A nanobody against a bacterial DUF1330 domain-containing protein

The target, a bacterial DUF1330 domain-containing protein: MLLGCLTSIFEVIHISIKTEKNLEETKKVPKGYWINHVEEIIDQEAFNRYVTKVNALIERGEFKMIAIGPVAKTQIGAKDMQFAAVAEFETFEKAMSFKSHPDYIDALNELGADEIMSVKRTSCVVSG

The starting nanobody: EVQLVESGGGLVQAGGSLRLSCVASGITSGLFFMAWYRQPPGNERDWVATIAFTLTNYADSVKGRFTVSRDNAKNTLYLQMNSLEPEDTATYYCWDLLRNIWGQGTLVTVSS

The predicted pose of the binder on its target:
């Protein structure tokens, strides 16, 4: 009976990884991703209010961050970016349309009518 | 004015545990982009852990032993440190990445 409980920690981890991969494969629709780089935060308080509203969207499951943090190294390029983030949406369609979502627009309004005066950043959408 | 204050450092035997706290004051929004760094005696600051929204990341040297978390209601960032080793001896700092503000540090000494 002891062998029937658990054989190794690696087998438990492997099963967990397999299960997550299988779930993604059975959805049959591609995920979508926002690839974001922040070059400079110009209006810190406006950006903080934006981030607060973005956090609420993440907490209710509109998307999730799968990589985010300060840029550890710029490998190629003329500009040093401060932060980078990869957001994952359940579908590519949602990633393509989310910039127009009313609650995201509400967050964008914290950055003002001319966002570049609050933060310098780039953002693009790619399909999984 | 936003300030970060670390606490919870001290002297602990190897194999022991400590929980560090970093309390933010003067802040009206949450602590969404935060990191722990440490500075061993006579060395530069080293990255330890980051918490960004729901995502956490750790330096390889602490992965599996340290856990970063936060309590938004208390504007407090935590670092749970288990299975401490003498090499973990350092002054530990919290950093608010968005505001580029550091705390004053709290000293952790791990005796062999």
């Amino acid at each position: 009976m002891l062998l029937g409980c658990l054989t190794s920690i690696f087998e438990v981890i492997h099963i967990s990884i397999k299960t997550e991969k299988n779930l993604e494969e059975t959805k049959k629709v591609p995920k979508g991703y926002w690839i974001n780089h922040v070059e400079e935060i110009i209006d810190q308080e406006a950006f903080n209010r934006y981030v607060t509203k973005v956090n609420a969207l993440i907490e209710r499951g509109e998307f999730k961050m799968i990589a985010i943090g300060p840029v550890a190294k710029t490998q190629i390029g003329a500009k040093d970016m401060q932060f980078a983030a990869v957001a994952e949406f359940e579908t590519f369609e949602k990633a393509m349309s989310f910039k127009s979502h009313p609650d995201y627009i509400d967050a964008l309004n914290e950055l003002g009518a001319d966002e570049i005066m609050s933060v310098k950043r780039t953002s693009c959408v790619v399909s999984g | 004015e936003v300030q970060l204050v670390e606490s919870g450092g001290g002297l602990v035997q190897a194999g022991g545990s400590l929980r560090l706290s970093c309390v933010a004051s003067g802040i009206t929004s949450g602590l969404f982009f935060m990191a722990w760094y440490r500075q061993p005696p006579g060395n530069e600051r080293d990255w330890v852990a980051t918490i960004a929204f729901t995502l956490t990341n750790y330096a390889d040297s602490v992965k599996g032993r340290f856990t970063v978390s936060r309590d938004n209601a208390k504007n407090t960032l935590y670092l749970q440190m288990n299975s401490l080793e003498p090499e973990d001896t350092a002054t530990y700092y919290c950093w608010d990445l968005l505001r580029n503000i550091w705390g004053q540090g709290t000293l952790v000494t791990v005796s062999s």

All structures and effects on binding described here were computed, and none has been tested by experiment.

In the first trial, following F32A in the binder (numbered sequentially along each chain), the target was predicted to be bound less well than by the starting design, which remained the parent. Phe32, in CDR1, had rested against Val51, Thr52 and Asn55 on a target helix. Alanine reached only Val51, so the loss probably came from uncovering part of that helix.

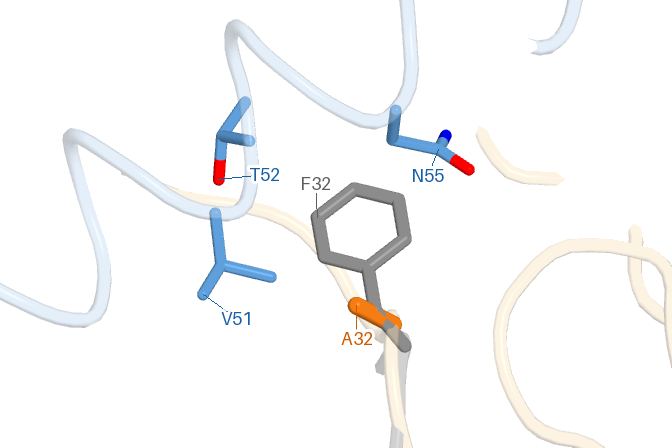
F32A beside target Val51, Thr52 and Asn55, with the old side chain in gray, the new one in orange and target residues in blue. Only one of the repeated predictions is pictured each time, with dashes for its possible hydrogen bonds; some don't hold up in repeat predictions, and the text doesn't count them.

Once T56P was made, the modeled interaction was about as good as the parent's. Neither threonine nor proline at this CDR2 position kept up a contact with the target, which may explain the tolerance. The swap was not kept.

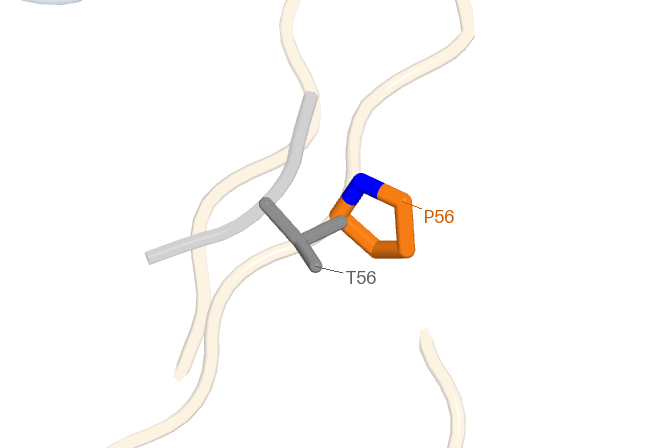
T56P, with no target residue near enough to be drawn.

Swapping in F32M gave a weaker predicted binder. Methionine held on to target Val51 and Asn55 but lost Thr52. Although it is hydrophobic and fairly long, its flexible chain apparently could not replace the broad, flat face of the ring.

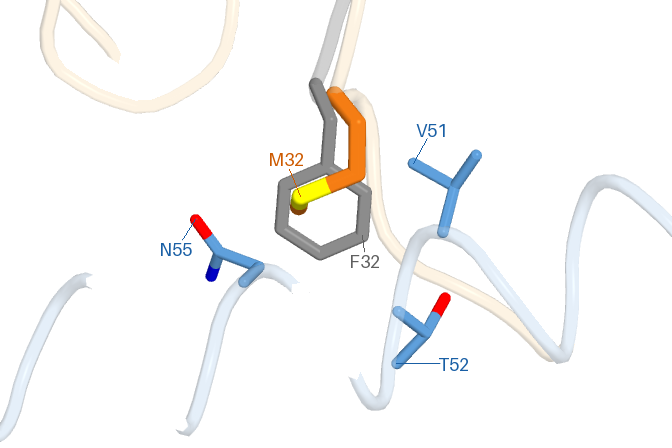
F32M beside target Val51, Thr52 and Asn55.

N100D was expected to leave affinity about where it was. This CDR3 residue had no lasting contact with the target before or after, so the new negative charge presumably had little to attract or repel. The parent stayed as it was.

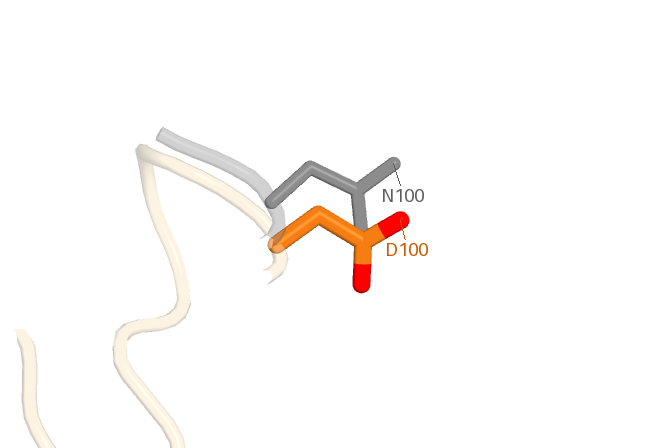
N100D, with no target residue within drawing range.

When G30L was introduced, computed binding weakened. Gly30 in CDR1 only grazed target Thr52, and leucine did no more. The contacts do not explain the loss, though glycine may allow a loop shape that other residues adopt less easily.

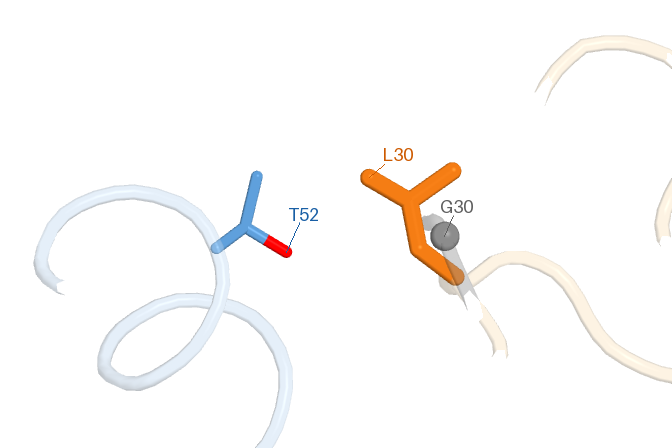
G30L near target Thr52.

Following L98R, the target was predicted to be bound far worse than by the parent. Leu98 in CDR3 had made a backbone hydrogen bond to target Gln44 while its side chain lay against Phe47 and Val51. With arginine, the binder could not be placed reliably on the target. A long, charged side chain may be hard to accommodate beside that nonpolar patch.

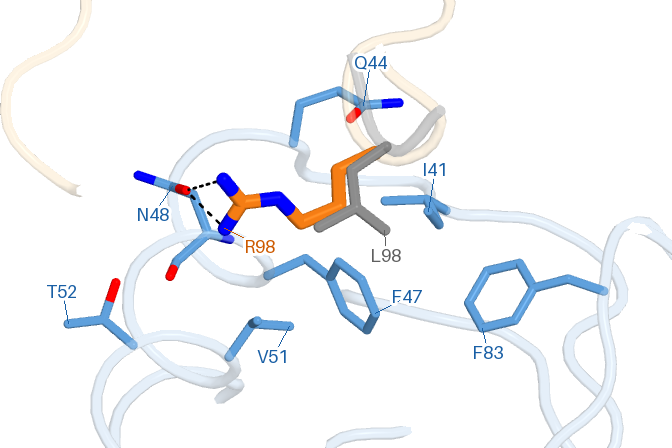
L98R among target residues including Gln44, Phe47, Asn48 and Val51.

Once F33N was made, the modeled interaction was undermined. Phe33 in CDR1 had leaned on Ile68 in a target strand, whereas asparagine merely brushed Ile68 and Val51. Binder Arg99 also lost its contact with target Gln44. A small polar amide is probably poor cover for an isoleucine.

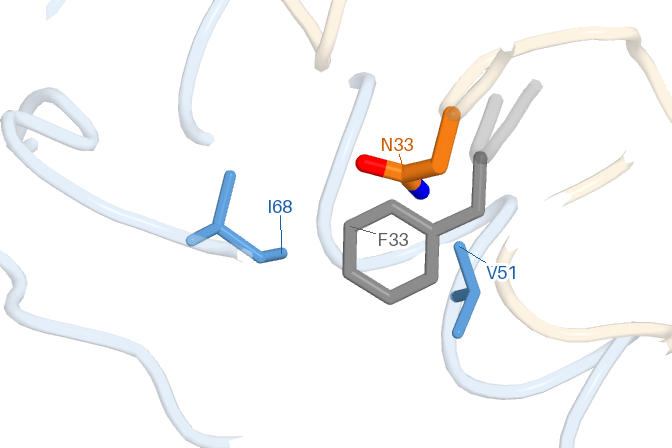
F33N beside target Val51 and Ile68.

With G30Y swapped in, the binder was predicted to end up weaker. Tyrosine made fuller contact with target Thr52 than glycine had, so added contact alone was not enough. Together with the leucine result, this suggested that the loop favors glycine's small size or backbone freedom.

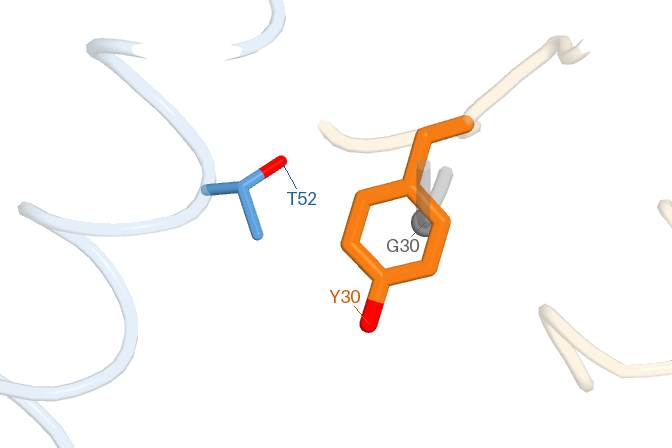
G30Y near target Thr52.

L55G was expected to lower affinity sharply. Leu55 in CDR2 had lain along Ile66 and Ala67 of the target strand, and the glycine variant gave no trustworthy model of the complex. Removing the side chain probably took away a hydrophobic anchor, and it may also have loosened the loop.

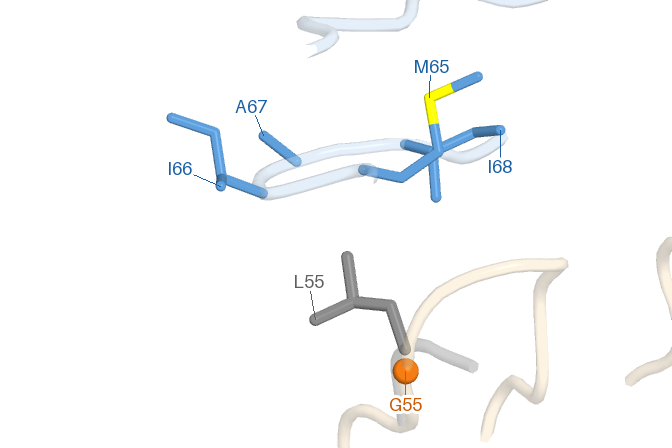
L55G laid onto the parent's pose, beside target Met65, Ile66, Ala67 and Ile68.

When F32N was introduced, predicted binding weakened. Asparagine kept target Val51 and formed a hydrogen bond to Thr52, but lost Asn55. Nearby, binder Ser29 gained a hydrogen bond to target Glu45 and a contact with Arg49. These additions evidently did not make up for the ring, which had now outperformed small, flexible and polar replacements.

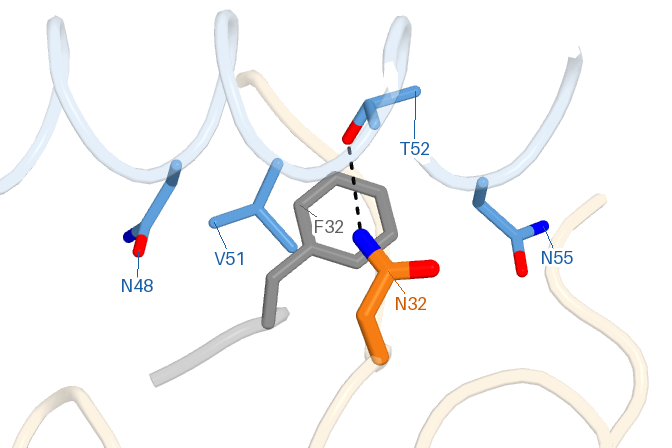
F32N beside target Asn48, Val51, Thr52 and Asn55.

Following L98S, the target was predicted to be bound about as well as by the parent, which was retained. Serine preserved the backbone hydrogen bond to target Gln44 and the contact with Phe47 but gave up Val51. Binder Phe33 meanwhile picked up target Phe47 and Val51, perhaps compensating. Position 98 thus did not seem to require a large hydrophobic residue.

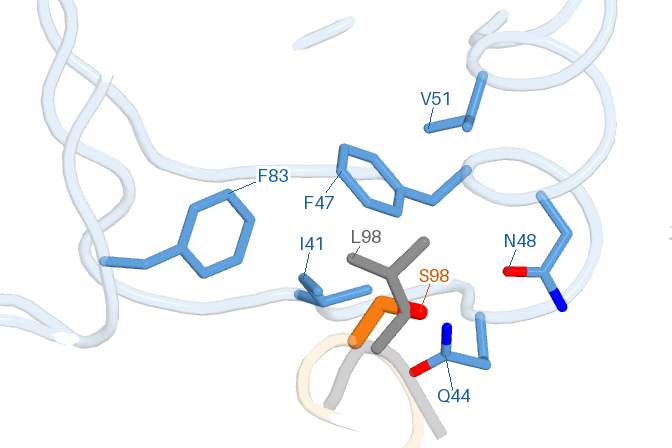
L98S among target residues including Gln44, Phe47 and Val51.

Once A52V was made, the computed interaction suffered. Both alanine and valine at this CDR2 position touched target Ile68. Elsewhere, binder Phe33 gained target Val51, while binder Arg99 lost target Gln44. The branched side chain may have nudged the binder out of a snug fit, although the contacts give no clear cause.

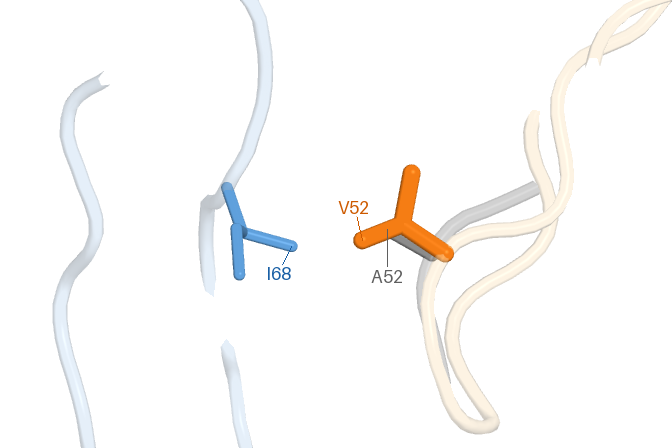
A52V beside target Ile68.

Swapping in L98P left a weaker binder in the prediction. Like serine, proline kept the backbone hydrogen bond to target Gln44 and the contact with Phe47, and lost Val51. This time binder Phe33 gained nothing, though binder Arg99 reached target Asn48. The missing compensation, or proline's constraint on the backbone, could account for the difference.

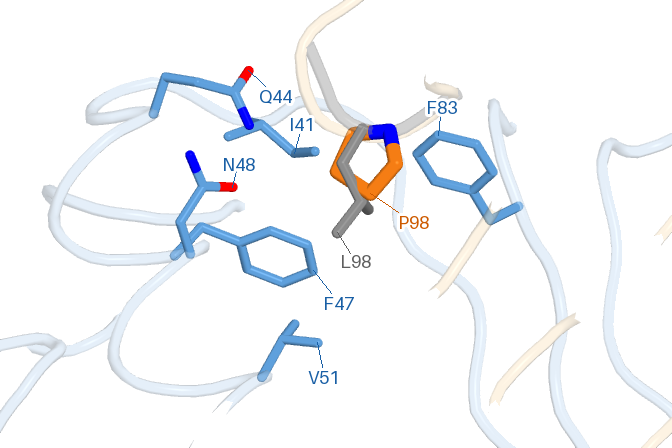
L98P among target residues including Gln44, Phe47, Asn48 and Val51.

L97V was expected to raise affinity, and this variant became the parent. Valine in CDR3 met target Pro70 and Phe83, just as leucine had, but binder Phe33 now also reached target Gly69 and Pro70. The swap may have let the neighboring loops settle better against the strand. Binder Leu98 gained target Phe83 too, but that contact had appeared in many neutral and losing trials and is unlikely to explain the gain.

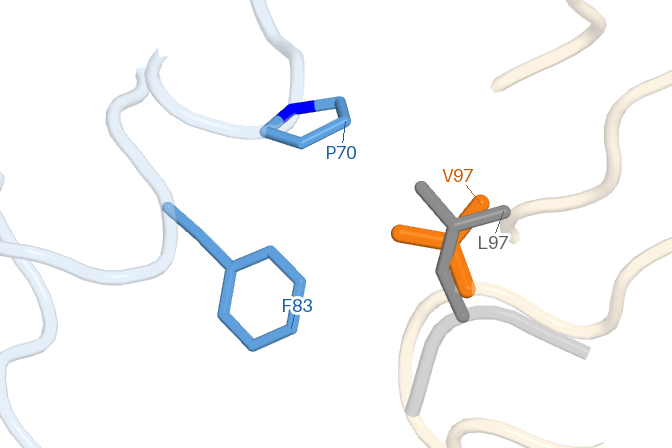
L97V beside target Pro70 and Phe83.

When L55I was introduced into this new parent, modeled binding weakened. Here Leu55 had been touching target Ala67, and isoleucine shifted to Met65 and Ile66. Since the two side chains are equal in size and similarly hydrophobic, shape probably mattered, with branching next to the backbone suiting the site less well.

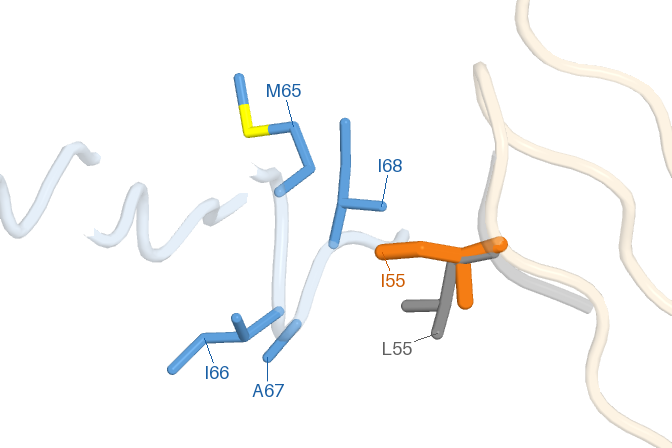
L55I beside target Met65, Ile66, Ala67 and Ile68.

Following L98R, now tried alongside binder Val97, predicted binding was far worse than the parent's. Leucine had been contacting target Phe47, Val51 and Phe83, with its backbone bonded to Gln44. Arginine again left the binder's placement uncertain, strengthening the suspicion that its charge or length does not suit this site.

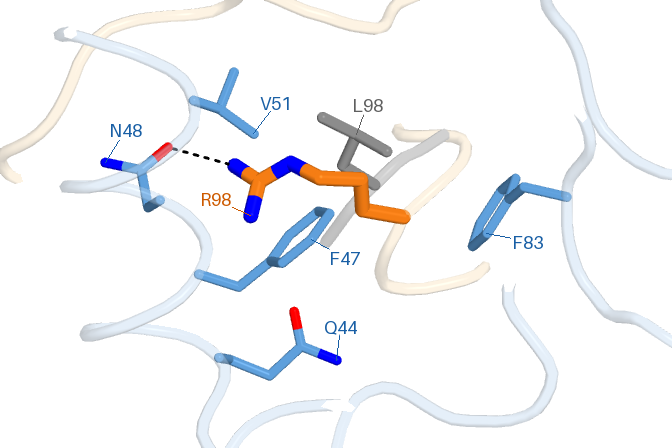
L98R beside target Gln44, Phe47, Asn48, Val51 and Phe83.

Once L98Q was made, the modeled interaction was strengthened, and the swap was carried forward with Val97. Glutamine retained the backbone hydrogen bond to target Gln44 and the contacts with Phe47 and Val51, and it added a hydrogen bond to Asn48. It let go of target Phe83, which binder Phe33 took up. Glutamine probably suits this mixed surface because its methylene groups can cover nonpolar residues while its neutral amide reaches a polar partner.

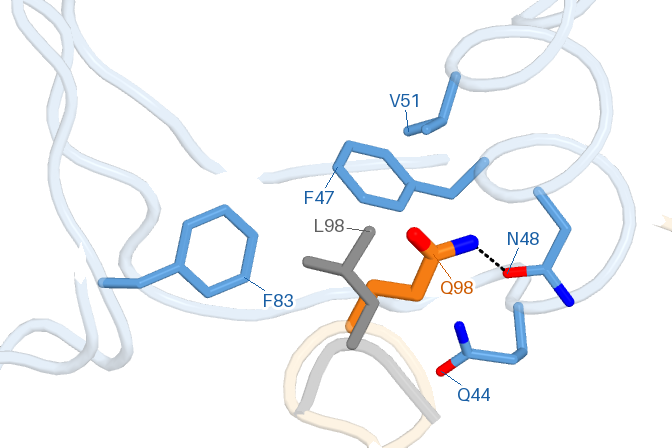
L98Q beside target Gln44, Phe47, Asn48, Val51 and Phe83.

Swapping in V97F produced a stronger predicted binder, which was kept. In the parent, Val97 had been touching only target Pro70. Phenylalanine spread across Gly69, Pro70 and Phe83, and its backbone formed a hydrogen bond to target Gln82. An aromatic ring is a plausible match for a surface of glycine, proline and another ring. The surroundings adjusted as well: binder Ser29 formed a hydrogen bond to target Asn48, binder Leu55 reached target Met65, and binder Phe33 traded target Gly69 and Pro70 for Val51, which binder Gln98 released.

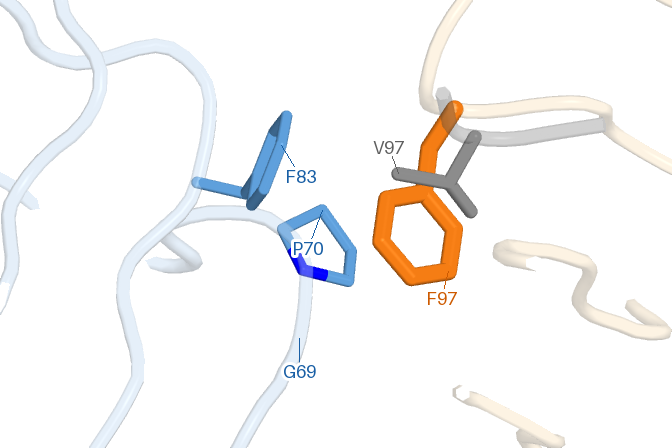
V97F beside target Gly69, Pro70 and Phe83.

The best design overall carried L97F+L98Q relative to the start and was predicted to bind far better, with a confidently modeled interface.

Its sequence: EVQLVESGGGLVQAGGSLRLSCVASGITSGLFFMAWYRQPPGNERDWVATIAFTLTNYADSVKGRFTVSRDNAKNTLYLQMNSLEPEDTATYYCWDFQRNIWGQGTLVTVSS

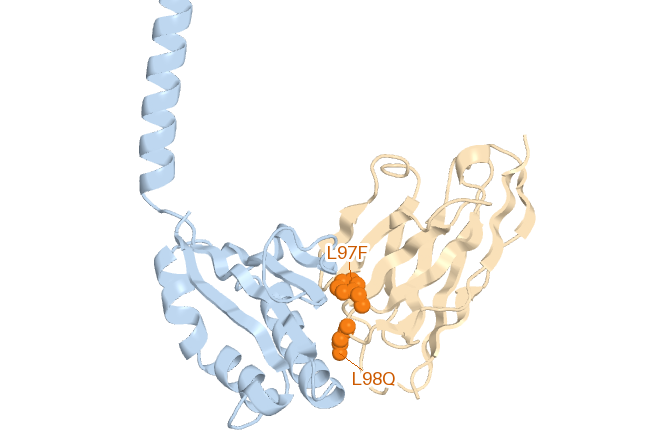
The final complex, with the target in pale blue, the binder in pale orange and the side chains of L97F+L98Q as orange spheres.

Taken together, the predictions favored a binder that lays hydrophobic side chains across the target's helix and adjoining strands, with neutral hydrogen-bonding groups alongside. In CDR1 they preferred phenylalanine at both 32 and 33, the first covering target Val51, Thr52 and Asn55 and the second bridging Phe47, Val51 and Ile68. In CDR2 they preferred a small alanine at 52, against target Ile68, and leucine at 55, along target Met65 to Ile68. Binder Phe53 spanned helix and strand in both the starting and final models, but it was never swapped, so its importance is inferred from contacts alone.

The predicted gains came from CDR3. Position 97 did best with an aromatic ring over target Gly69, Pro70 and Phe83, although valine's advantage over leucine showed that size was not the whole story. Position 98 did best with glutamine, which in the final model lay against target Phe47 and hydrogen-bonded to Gln44 and Asn48 through its side chain and to Gln44 and Gln82 through its backbone.

Above all, the predictions argued against arginine at binder position 98 and glycine at 55. They also disfavored proline at 98, isoleucine at 55, added bulk at 30 or 52, and giving up the rings at 32 or 33. The swaps at 56 and 100, which made no lasting contact with the target, offered no expected benefit.